The target was a toxin of the RelE/ParE family, from a type II toxin-antitoxin system in Actinomycetes. The site spanned several strands, their adjoining loops and nearby helices, with hydrophobic patches beside charged side chains. All structures and binding effects here were model predictions, and experiments might show otherwise.

Target sequence: MWTVADHPDAEREYAKLDAREAVAVDNAIAKLKQSGPGLPFPHSSAVKGATKLRELRPRGGRSLTRALYRRIGDVFVIGAYGPEAQHDSKGFDRACRAAEERLNQIEE

Starting nanobody, numbered sequentially along the chain: QVQLQESGGGLVQPGGSLRLSCAASGTTVLSIIVGWYRQAPGKERELVASIIGRSFKVYAESVEGRFTISRDNVKNTLYLQMNSLKPEDTAMYYCRDEKTDSWGQGTQVTVSS

Backbone model:
């Protein structure tokens, strides 16, 4: 089992999810805990144009929510939750930028 | 070159406490990613707790709320306070400096009635 942790700001974003999205996210996190770096598409994919950032894709991408995460040592840290890119590309971009900033700060 | 030495293991009853220490020696300082791992007989080594950067602490679900990781940069020492110990916590405990990929030799923790 792999350890997955939320950045404190990501915890607040998680808390705003409705119950159905939260369950979908919980199931996706469980898959990440089980498979770790080996978690394949469609459940996880690299974020295009970002350094060391991946998107966790609940329900294999059918959920409107994404968790943006990075592997730091043997831990996966979720830096932000945001919308799926095709539904809200600007919201997705903001979530990616927020995740990068938060995750970079942890590693400083 | 980082040399790591764990101490503080022992035999305790369920519900007991232990404090593990990991002293780094030589000319190096513990890196920004340090942690405790454990390995029970016949099992894979698993992460128990980690400190990333200045203060971001991460715990395995099985120990959250019971264990506390900390570091003392003046003493160049990593700690693991283990409370409410359970038989399933029985393992060899290792400290690791992630940046140098350095491991200690381990300290045994045995939780048994």
């Amino acid at each position: 089992m792999w350890t997955v942790a939320d950045h404190p700001d990501a915890e607040r974003e998680y808390a705003k999810l409705d119950a159905r999205e939260a369950v979908a996210v919980d199931n996706a996190i469980a898959k990440l805990k089980q498979s770790g770096p080996g978690l394949p598409f469609p459940h996880s994919s690299a974020v295009k144009g970002a350094t060391k950032l991946r998107e966790l894709r609940p329900r294999g991408g059918r959920s409107l929510t994404r968790a943006l995460y990075r592997r730091i040592g043997d831990v996966f840290v979720i830096g932000a939750y945001g919308p799926e890119a095709q539904h809200d590309s600007k919201g997705f971009d903001r979530a990616c930028r927020a995740a990068e900033e938060r995750l970079n700060q942890i590693e400083e | 070159q980082v040399q790591l030495q764990e101490s503080g293991g022992g035999l305790v009853q369920p519900g007991g406490s232990l404090r593990l220490s990991c002293a780094a020696s030589g000319t190096t300082v513990l890196s920004i990613i340090v942690g405790w791992y454990r390995q029970a007989p016949g099992k894979e080594r698993e992460l128990v707790a980690s400190i990333i950067g200045r203060s971001f602490k991460v715990y395995a679900e099985s120990v959250e709320g019971r264990f506390t990781i900390s570091r003392d940069n003046v003493k160049n020492t990593l700690y693991l306070q283990m409370n409410s110990l359970k038989p399933e916590d029985t393992a060899m405990y290792y400290c690791r400096d992630e940046k140098t990929d350095s491991w200690g030799q381990g300290t045994q923790v045995t939780v048994s009635s």

In this first lead, the binder's CDR2 supplied the hydrophobic contacts through Ile52, Phe56 and Val58. Its framework Tyr37 hydrogen-bonded to target Asp74, its CDR3 Arg96 formed a salt bridge with the same residue, and its Glu61 paired with target Lys33. All swaps were in the binder.

Per the model, binding fell sharply after the first trial's swaps, Phe56 to Ile, Val58 to Ile and Tyr59 to Phe. Phe56 had rested against target His7, Val77 and Ile106, and Val58 against Thr3, Ala5 and Val75. The variant could not be placed reliably, although all the new side chains were hydrophobic.

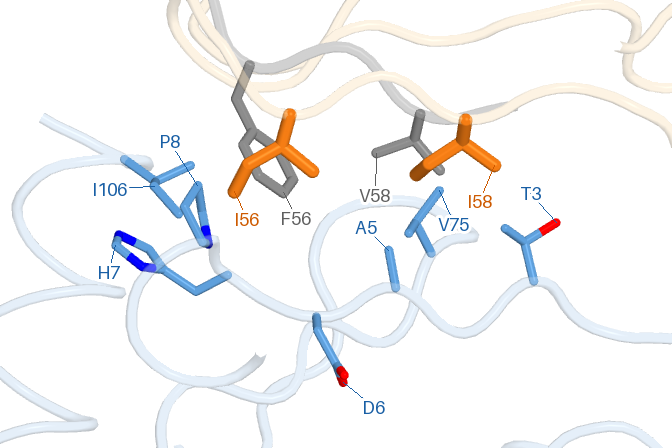
Phe56 to Ile and Val58 to Ile near target Ala5, His7, Val75 and Ile106, with old side chains gray, new ones orange and target residues blue. Here and below, any dashes link polar atoms that lie close in one sampled model; the text goes by what most predictions agree on, which may be fewer bonds.

Combining Arg54 to Gly, Val58 to Leu and Arg96 to Trp gave a much weaker predicted binder than the current lead. Its pose was uncertain. Arg54 had only grazed target Glu108, but tryptophan could not replace Arg96's salt bridge to target Asp74, a plausible cost.

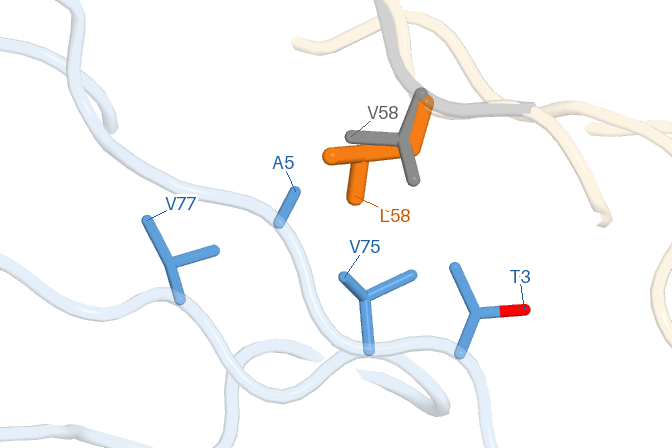
Val58 to Leu, overlaid on the earlier pose, near target Thr3, Ala5 and Val75.

Introducing Ile32 to Thr, Ile52 to Leu and Gly53 to Met loosened predicted binding. Ile32, in CDR1, had brushed target Glu107, Ile52 had leaned on Ile72 and Ile106, and Gly53 had skirted Ile106 and Glu108. No dependable pose emerged; methionine may have crowded the space glycine left.

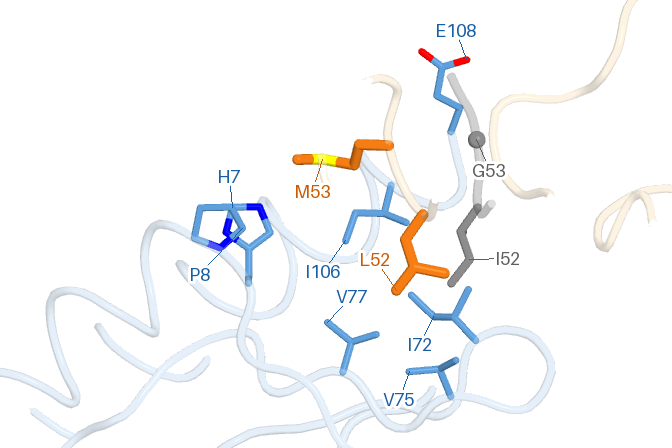
Ile52 to Leu and Gly53 to Met near target Ile72, Ile106 and Glu108.

The variant with Gly53 to Glu, Phe56 to Leu and Glu98 to Gln seemed, in the model, to bind far less strongly. Its placement was unresolved. Glutamine removed a CDR3 negative charge near target Asp74, but glutamate added one near target Glu108, and the aromatic ring was gone.

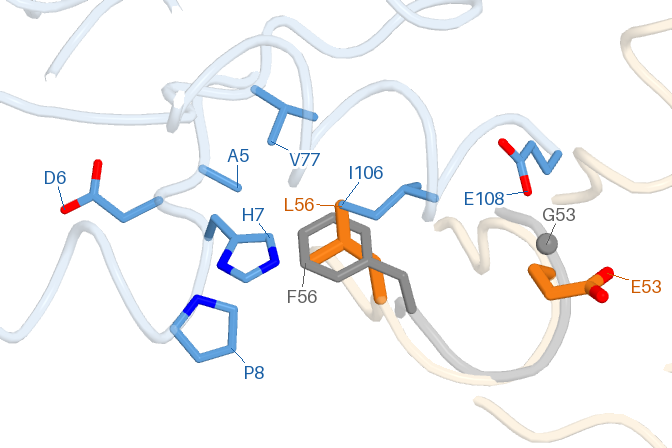
Phe56 to Leu and Gly53 to Glu near target His7, Ile106 and Glu108.

After Gly53 to Leu and Tyr59 to Phe, computed binding dropped steeply. No trustworthy pose remained. Tyr59 had scarcely reached target Thr3 and lost only a hydroxyl, so added bulk beside target Ile106 was the likelier cause.

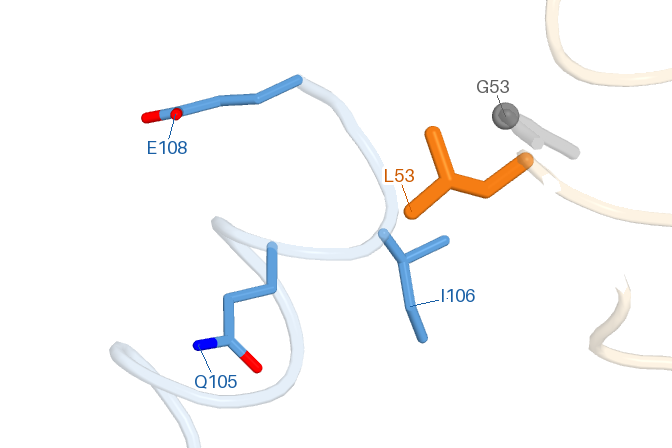
Gly53 to Leu near target Gln105, Ile106 and Glu108.

Ile32 to Leu, Phe56 to Leu and Tyr59 to Trp made a far weaker binder in the prediction. The model could not settle its position. Positions 32 and 59 had been peripheral, which cast suspicion on losing Phe56's broad contact with target His7, Val77 and Ile106.

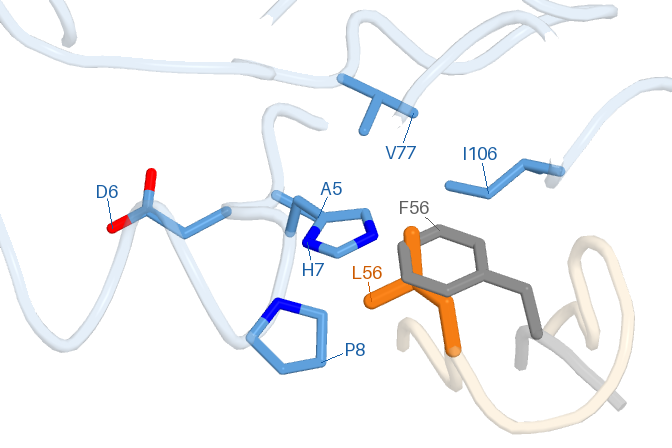
Phe56 to Leu near target His7, Val77 and Ile106.

With Phe56 to Leu, Val58 to Leu and Glu98 to Tyr, the model expected much looser binding. No clear pose was found. Leucine offered neither phenylalanine's flat face nor valine's compactness, perhaps spoiling the fit against the target's strands.

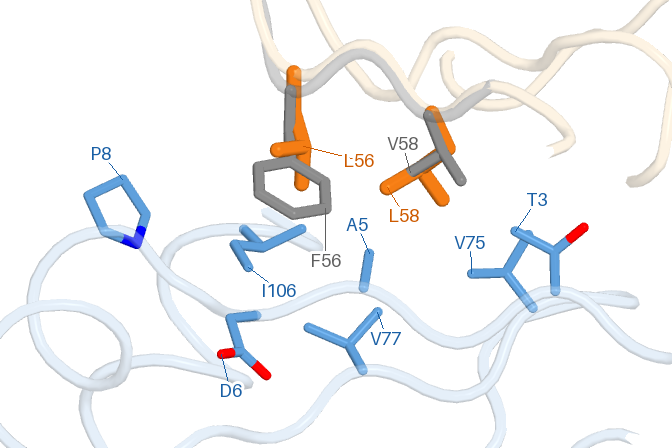
Phe56 to Leu and Val58 to Leu, overlaid on the earlier pose, near target Ala5, Val75 and Val77.

The pairing of Val58 to Leu and Glu98 to Trp appeared to bind far less strongly in the model. Its docking was unreliable even with Phe56 intact. Both swaps enlarged residues already touching the target, at Val75 and Gly73 respectively, so either might have overfilled its space.

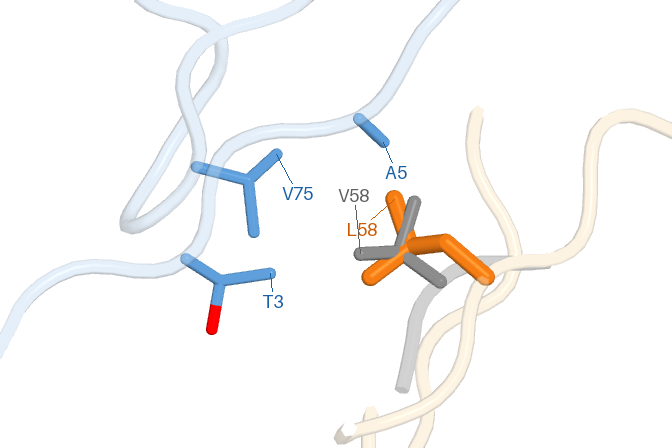
Val58 to Leu near target Thr3, Ala5 and Val75.

Modelled binding moved far downward after Ile52 to Arg, Val58 to Thr and Glu98 to Gln. The pose was again doubtful. Arginine brought charge to the hydrophobic contact with target Ile72 and Ile106, while threonine kept valine's shape but added a hydroxyl, probably unsuited to target Ala5 and Val75.

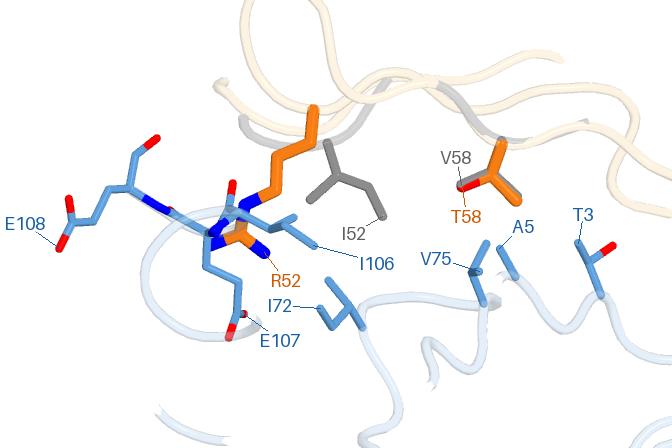
Ile52 to Arg and Val58 to Thr, overlaid on the earlier pose, near target Ala5, Ile72, Val75 and Ile106.

As a variant of the current lead, Gly53 to Lys, Phe56 to Arg and Arg96 to Ser was predicted to be a much weaker binder. It had no convincing pose. The swaps filled the glycine's space, put charge on a hydrophobic patch and removed the partner of target Asp74, so blame could not be apportioned.

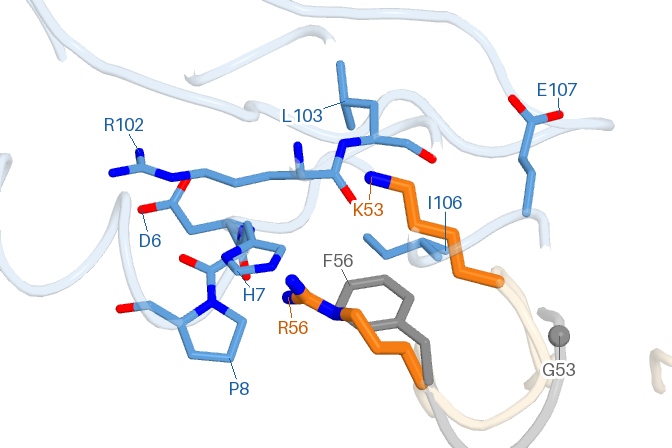
Phe56 to Arg and Gly53 to Lys, overlaid on the earlier pose, near target His7, Ile106 and Glu107.

Introducing Ile52 to Leu and Phe56 to Tyr led to looser computed binding. Leu52 kept target Ile72 and traded Ile106 for Val75. Tyr56 hydrogen-bonded to the backbone of target Asp6 and His7 and lay against Pro8, Val77 and Ile106, while binder Ile32 reached target Glu108. These contacts did not explain the decline, though burying a hydroxyl can cost more than its hydrogen bonds repay.

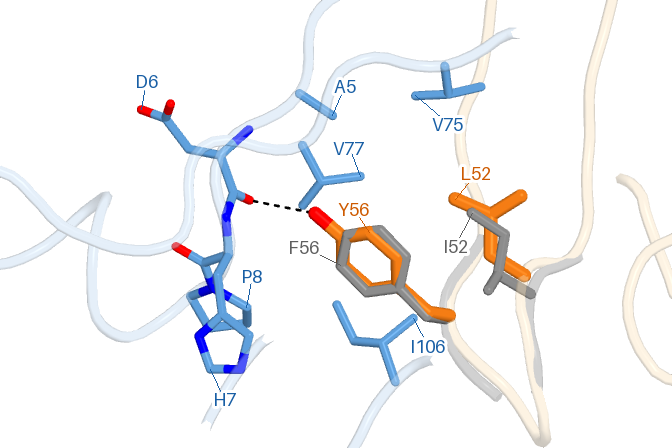
Phe56 to Tyr and Ile52 to Leu near target Asp6, His7, Val75 and Ile106.

The Ile32 to Trp, Gly53 to Arg and Arg96 to Leu variant seemed far weaker in predicted binding. It could not be positioned with confidence. Large side chains near target Glu107 and Glu108 may have crowded the interface, and leucine offered target Asp74 no countercharge.

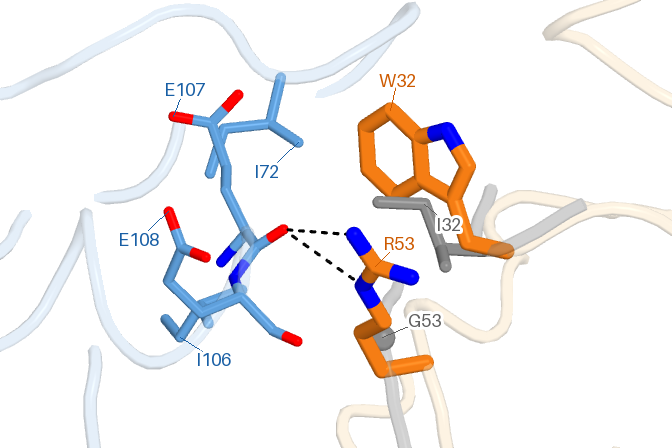
Gly53 to Arg and Ile32 to Trp near target Ile106, Glu107 and Glu108.

Per the model, binding declined after Ile32 to Val and Val58 to Ile. Even these conservative swaps left the pose uncertain. Ile32 had made little contact, so the extra carbon against target Thr3, Ala5 and Val75 was the more plausible cause.

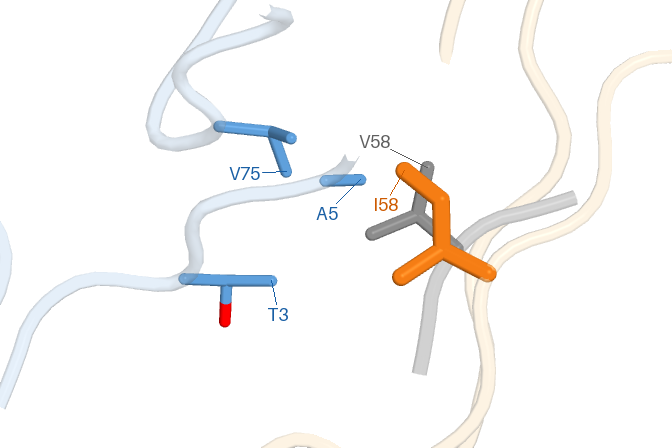
Val58 to Ile near target Thr3, Ala5 and Val75.

Together, Ile33 to Pro, Ile52 to Leu and Glu98 to His gave a stronger predicted binder, which became the current lead. In CDR1, Ile33 had only grazed target Ile72, whereas Pro33 nestled against Ile72 and Gly73. Leu52 again exchanged target Ile106 for Val75. His98 kept the contact with target Gly73 without a negative charge beside Asp74. Closer packing and less repulsion could both have helped.

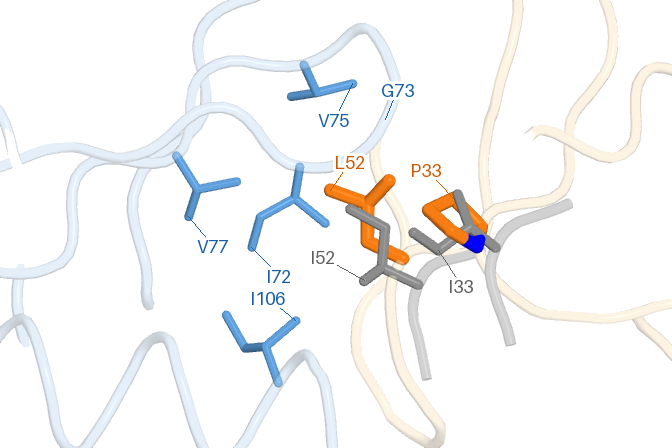
Ile52 to Leu and Ile33 to Pro near target Ile72, Gly73 and Val75.

With Pro33 to Glu, Leu52 to Val and Arg96 to Lys, the model expected much looser binding. Val52 kept target Ile72 and Val75, Lys96 kept the salt bridge, and binder Ile32 gained target Glu107. Glu33 hydrogen-bonded to the backbone of target Asp74, but gave up proline's packing and put like charges together, the likeliest penalty.

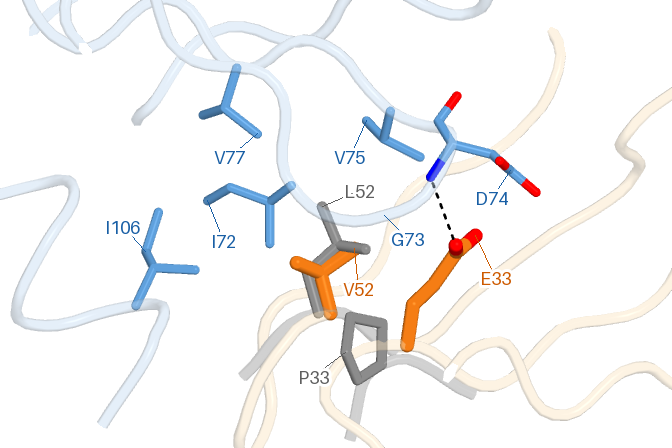
Leu52 to Val and Pro33 to Glu near target Ile72, Asp74 and Val75.

The variant with Val29 to Ser, Leu52 to Ile and Arg54 to Ala seemed, by prediction, to bind more strongly, and it became the current lead. The restored Ile52 added target Ile106 to Ile72 and Val75, a possible source of the gain. Ala54 brushed target Ile106 where arginine had made no lasting contact. Position 29 stayed off the interface, and binder Phe56 lost target Val77.

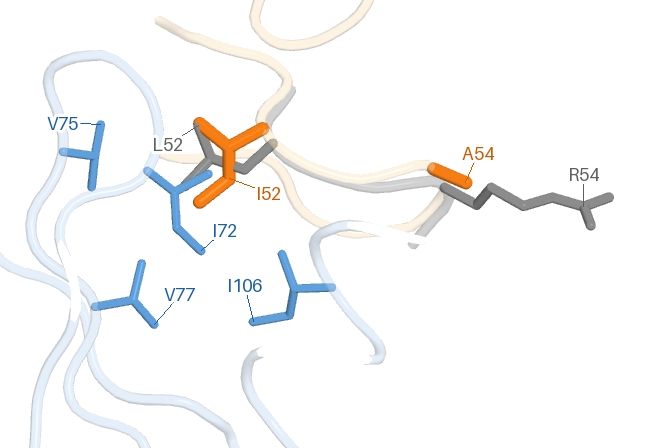
Leu52 to Ile and Arg54 to Ala near target Ile72, Val75 and Ile106.

Computed binding went down after Pro33 to Leu, Ala54 to Lys and Lys57 to Leu. Leu33 held target Ile72 but lost Gly73, Lys54 only grazed Glu108, and position 57 made no steady contact. Binder Ile52 lost target Val75, while Tyr37 gained packing against Asp74 and Phe56 against Ala5 and Val77. These mixed changes left the cause unclear.

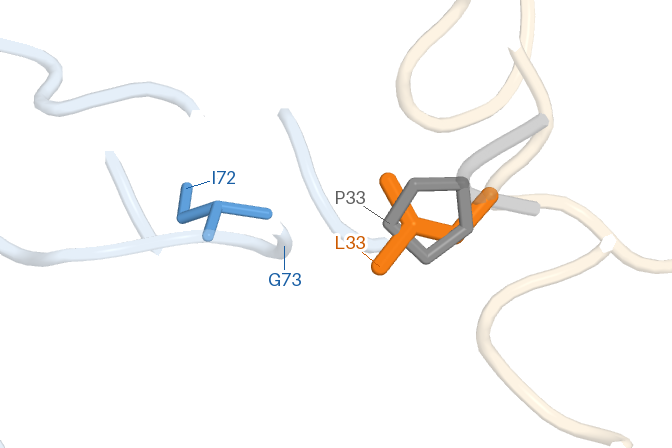
Pro33 to Leu near target Ile72 and Gly73.

Ile32 to Ser with Arg96 to Lys made a stronger binder in the model, and both swaps were carried forward. Position 32 had no steady contact before or after, and lysine preserved the salt bridge to target Asp74. Elsewhere, binder Ala54 gained a backbone-to-backbone hydrogen bond with target Glu108, Ile52 met Glu107 and Phe56 regained Val77, though Pro33 lost Gly73. The benefit may therefore have been indirect.

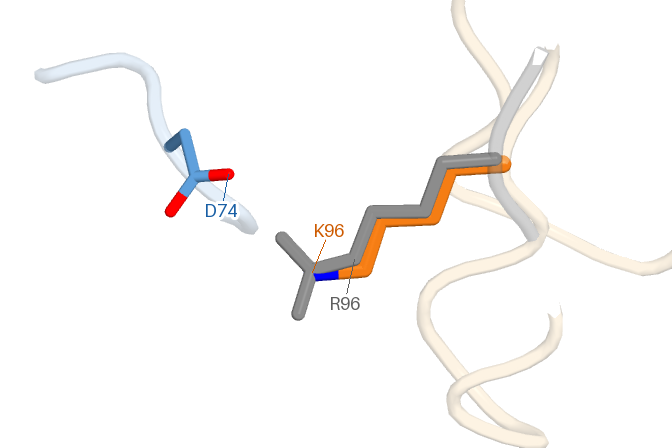
Arg96 to Lys beside target Asp74.

Introducing Ile52 to Val, Gly53 to Thr and Phe56 to Val greatly loosened predicted binding. The pose shifted: Val52 traded target Glu107 for Val75, Val56 traded Ile106 for His7, and Thr53 made only glancing contacts. Binder Ser55 reached target His7 and Pro8, and Arg71 reached Glu107. These gains apparently did not offset the loss of Ala54's hydrogen bond and of Val58's contact with target Ala5.

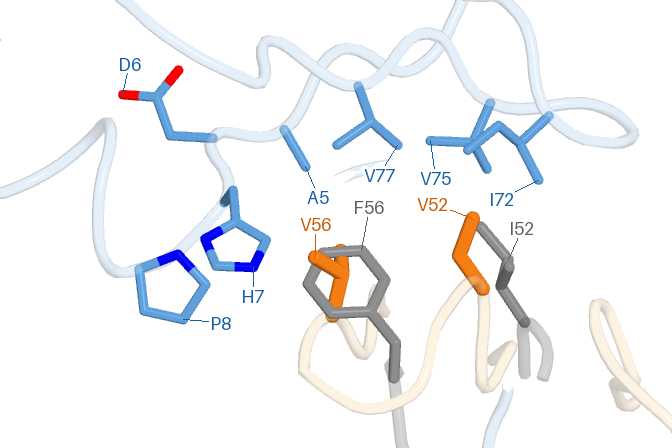
Phe56 to Val and Ile52 to Val near target His7, Ile72, Val75 and Val77.

The best design overall came from the trial of Ile32 to Ser and Arg96 to Lys, and also carried Val29 to Ser, Ile33 to Pro, Arg54 to Ala and Glu98 to His. It was predicted to bind far better than the start, with a confidently modelled interface.

Final sequence: QVQLQESGGGLVQPGGSLRLSCAASGTTSLSSPVGWYRQAPGKERELVASIIGASFKVYAESVEGRFTISRDNVKNTLYLQMNSLKPEDTAMYYCKDHKTDSWGQGTQVTVSS

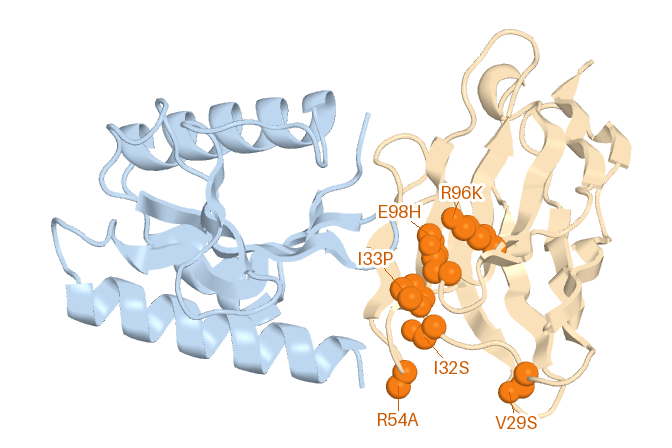
The whole final complex, with the target pale blue, the binder pale orange and side chains that differ from the start as orange spheres.

No swap was tested alone, so the preferences remained inferences. The predictions favored a hydrophobic CDR2 core: Ile52 against target Ile72 and Glu107, aromatic Phe56 over Val77 and Ile106, and compact Val58 on Ala5 and Val75. They also favored binder Pro33 against target Ile72, and a small Ala54 whose backbone bonded to target Glu108. Target Asp74 was best served by a hydrogen bond from Tyr37, a positive charge at 96 and His98 alongside. In the model, the things to avoid were any side chain at binder position 53, replacing Phe56 or Val58, losing the charge at 96, and acidic residues near target Asp74.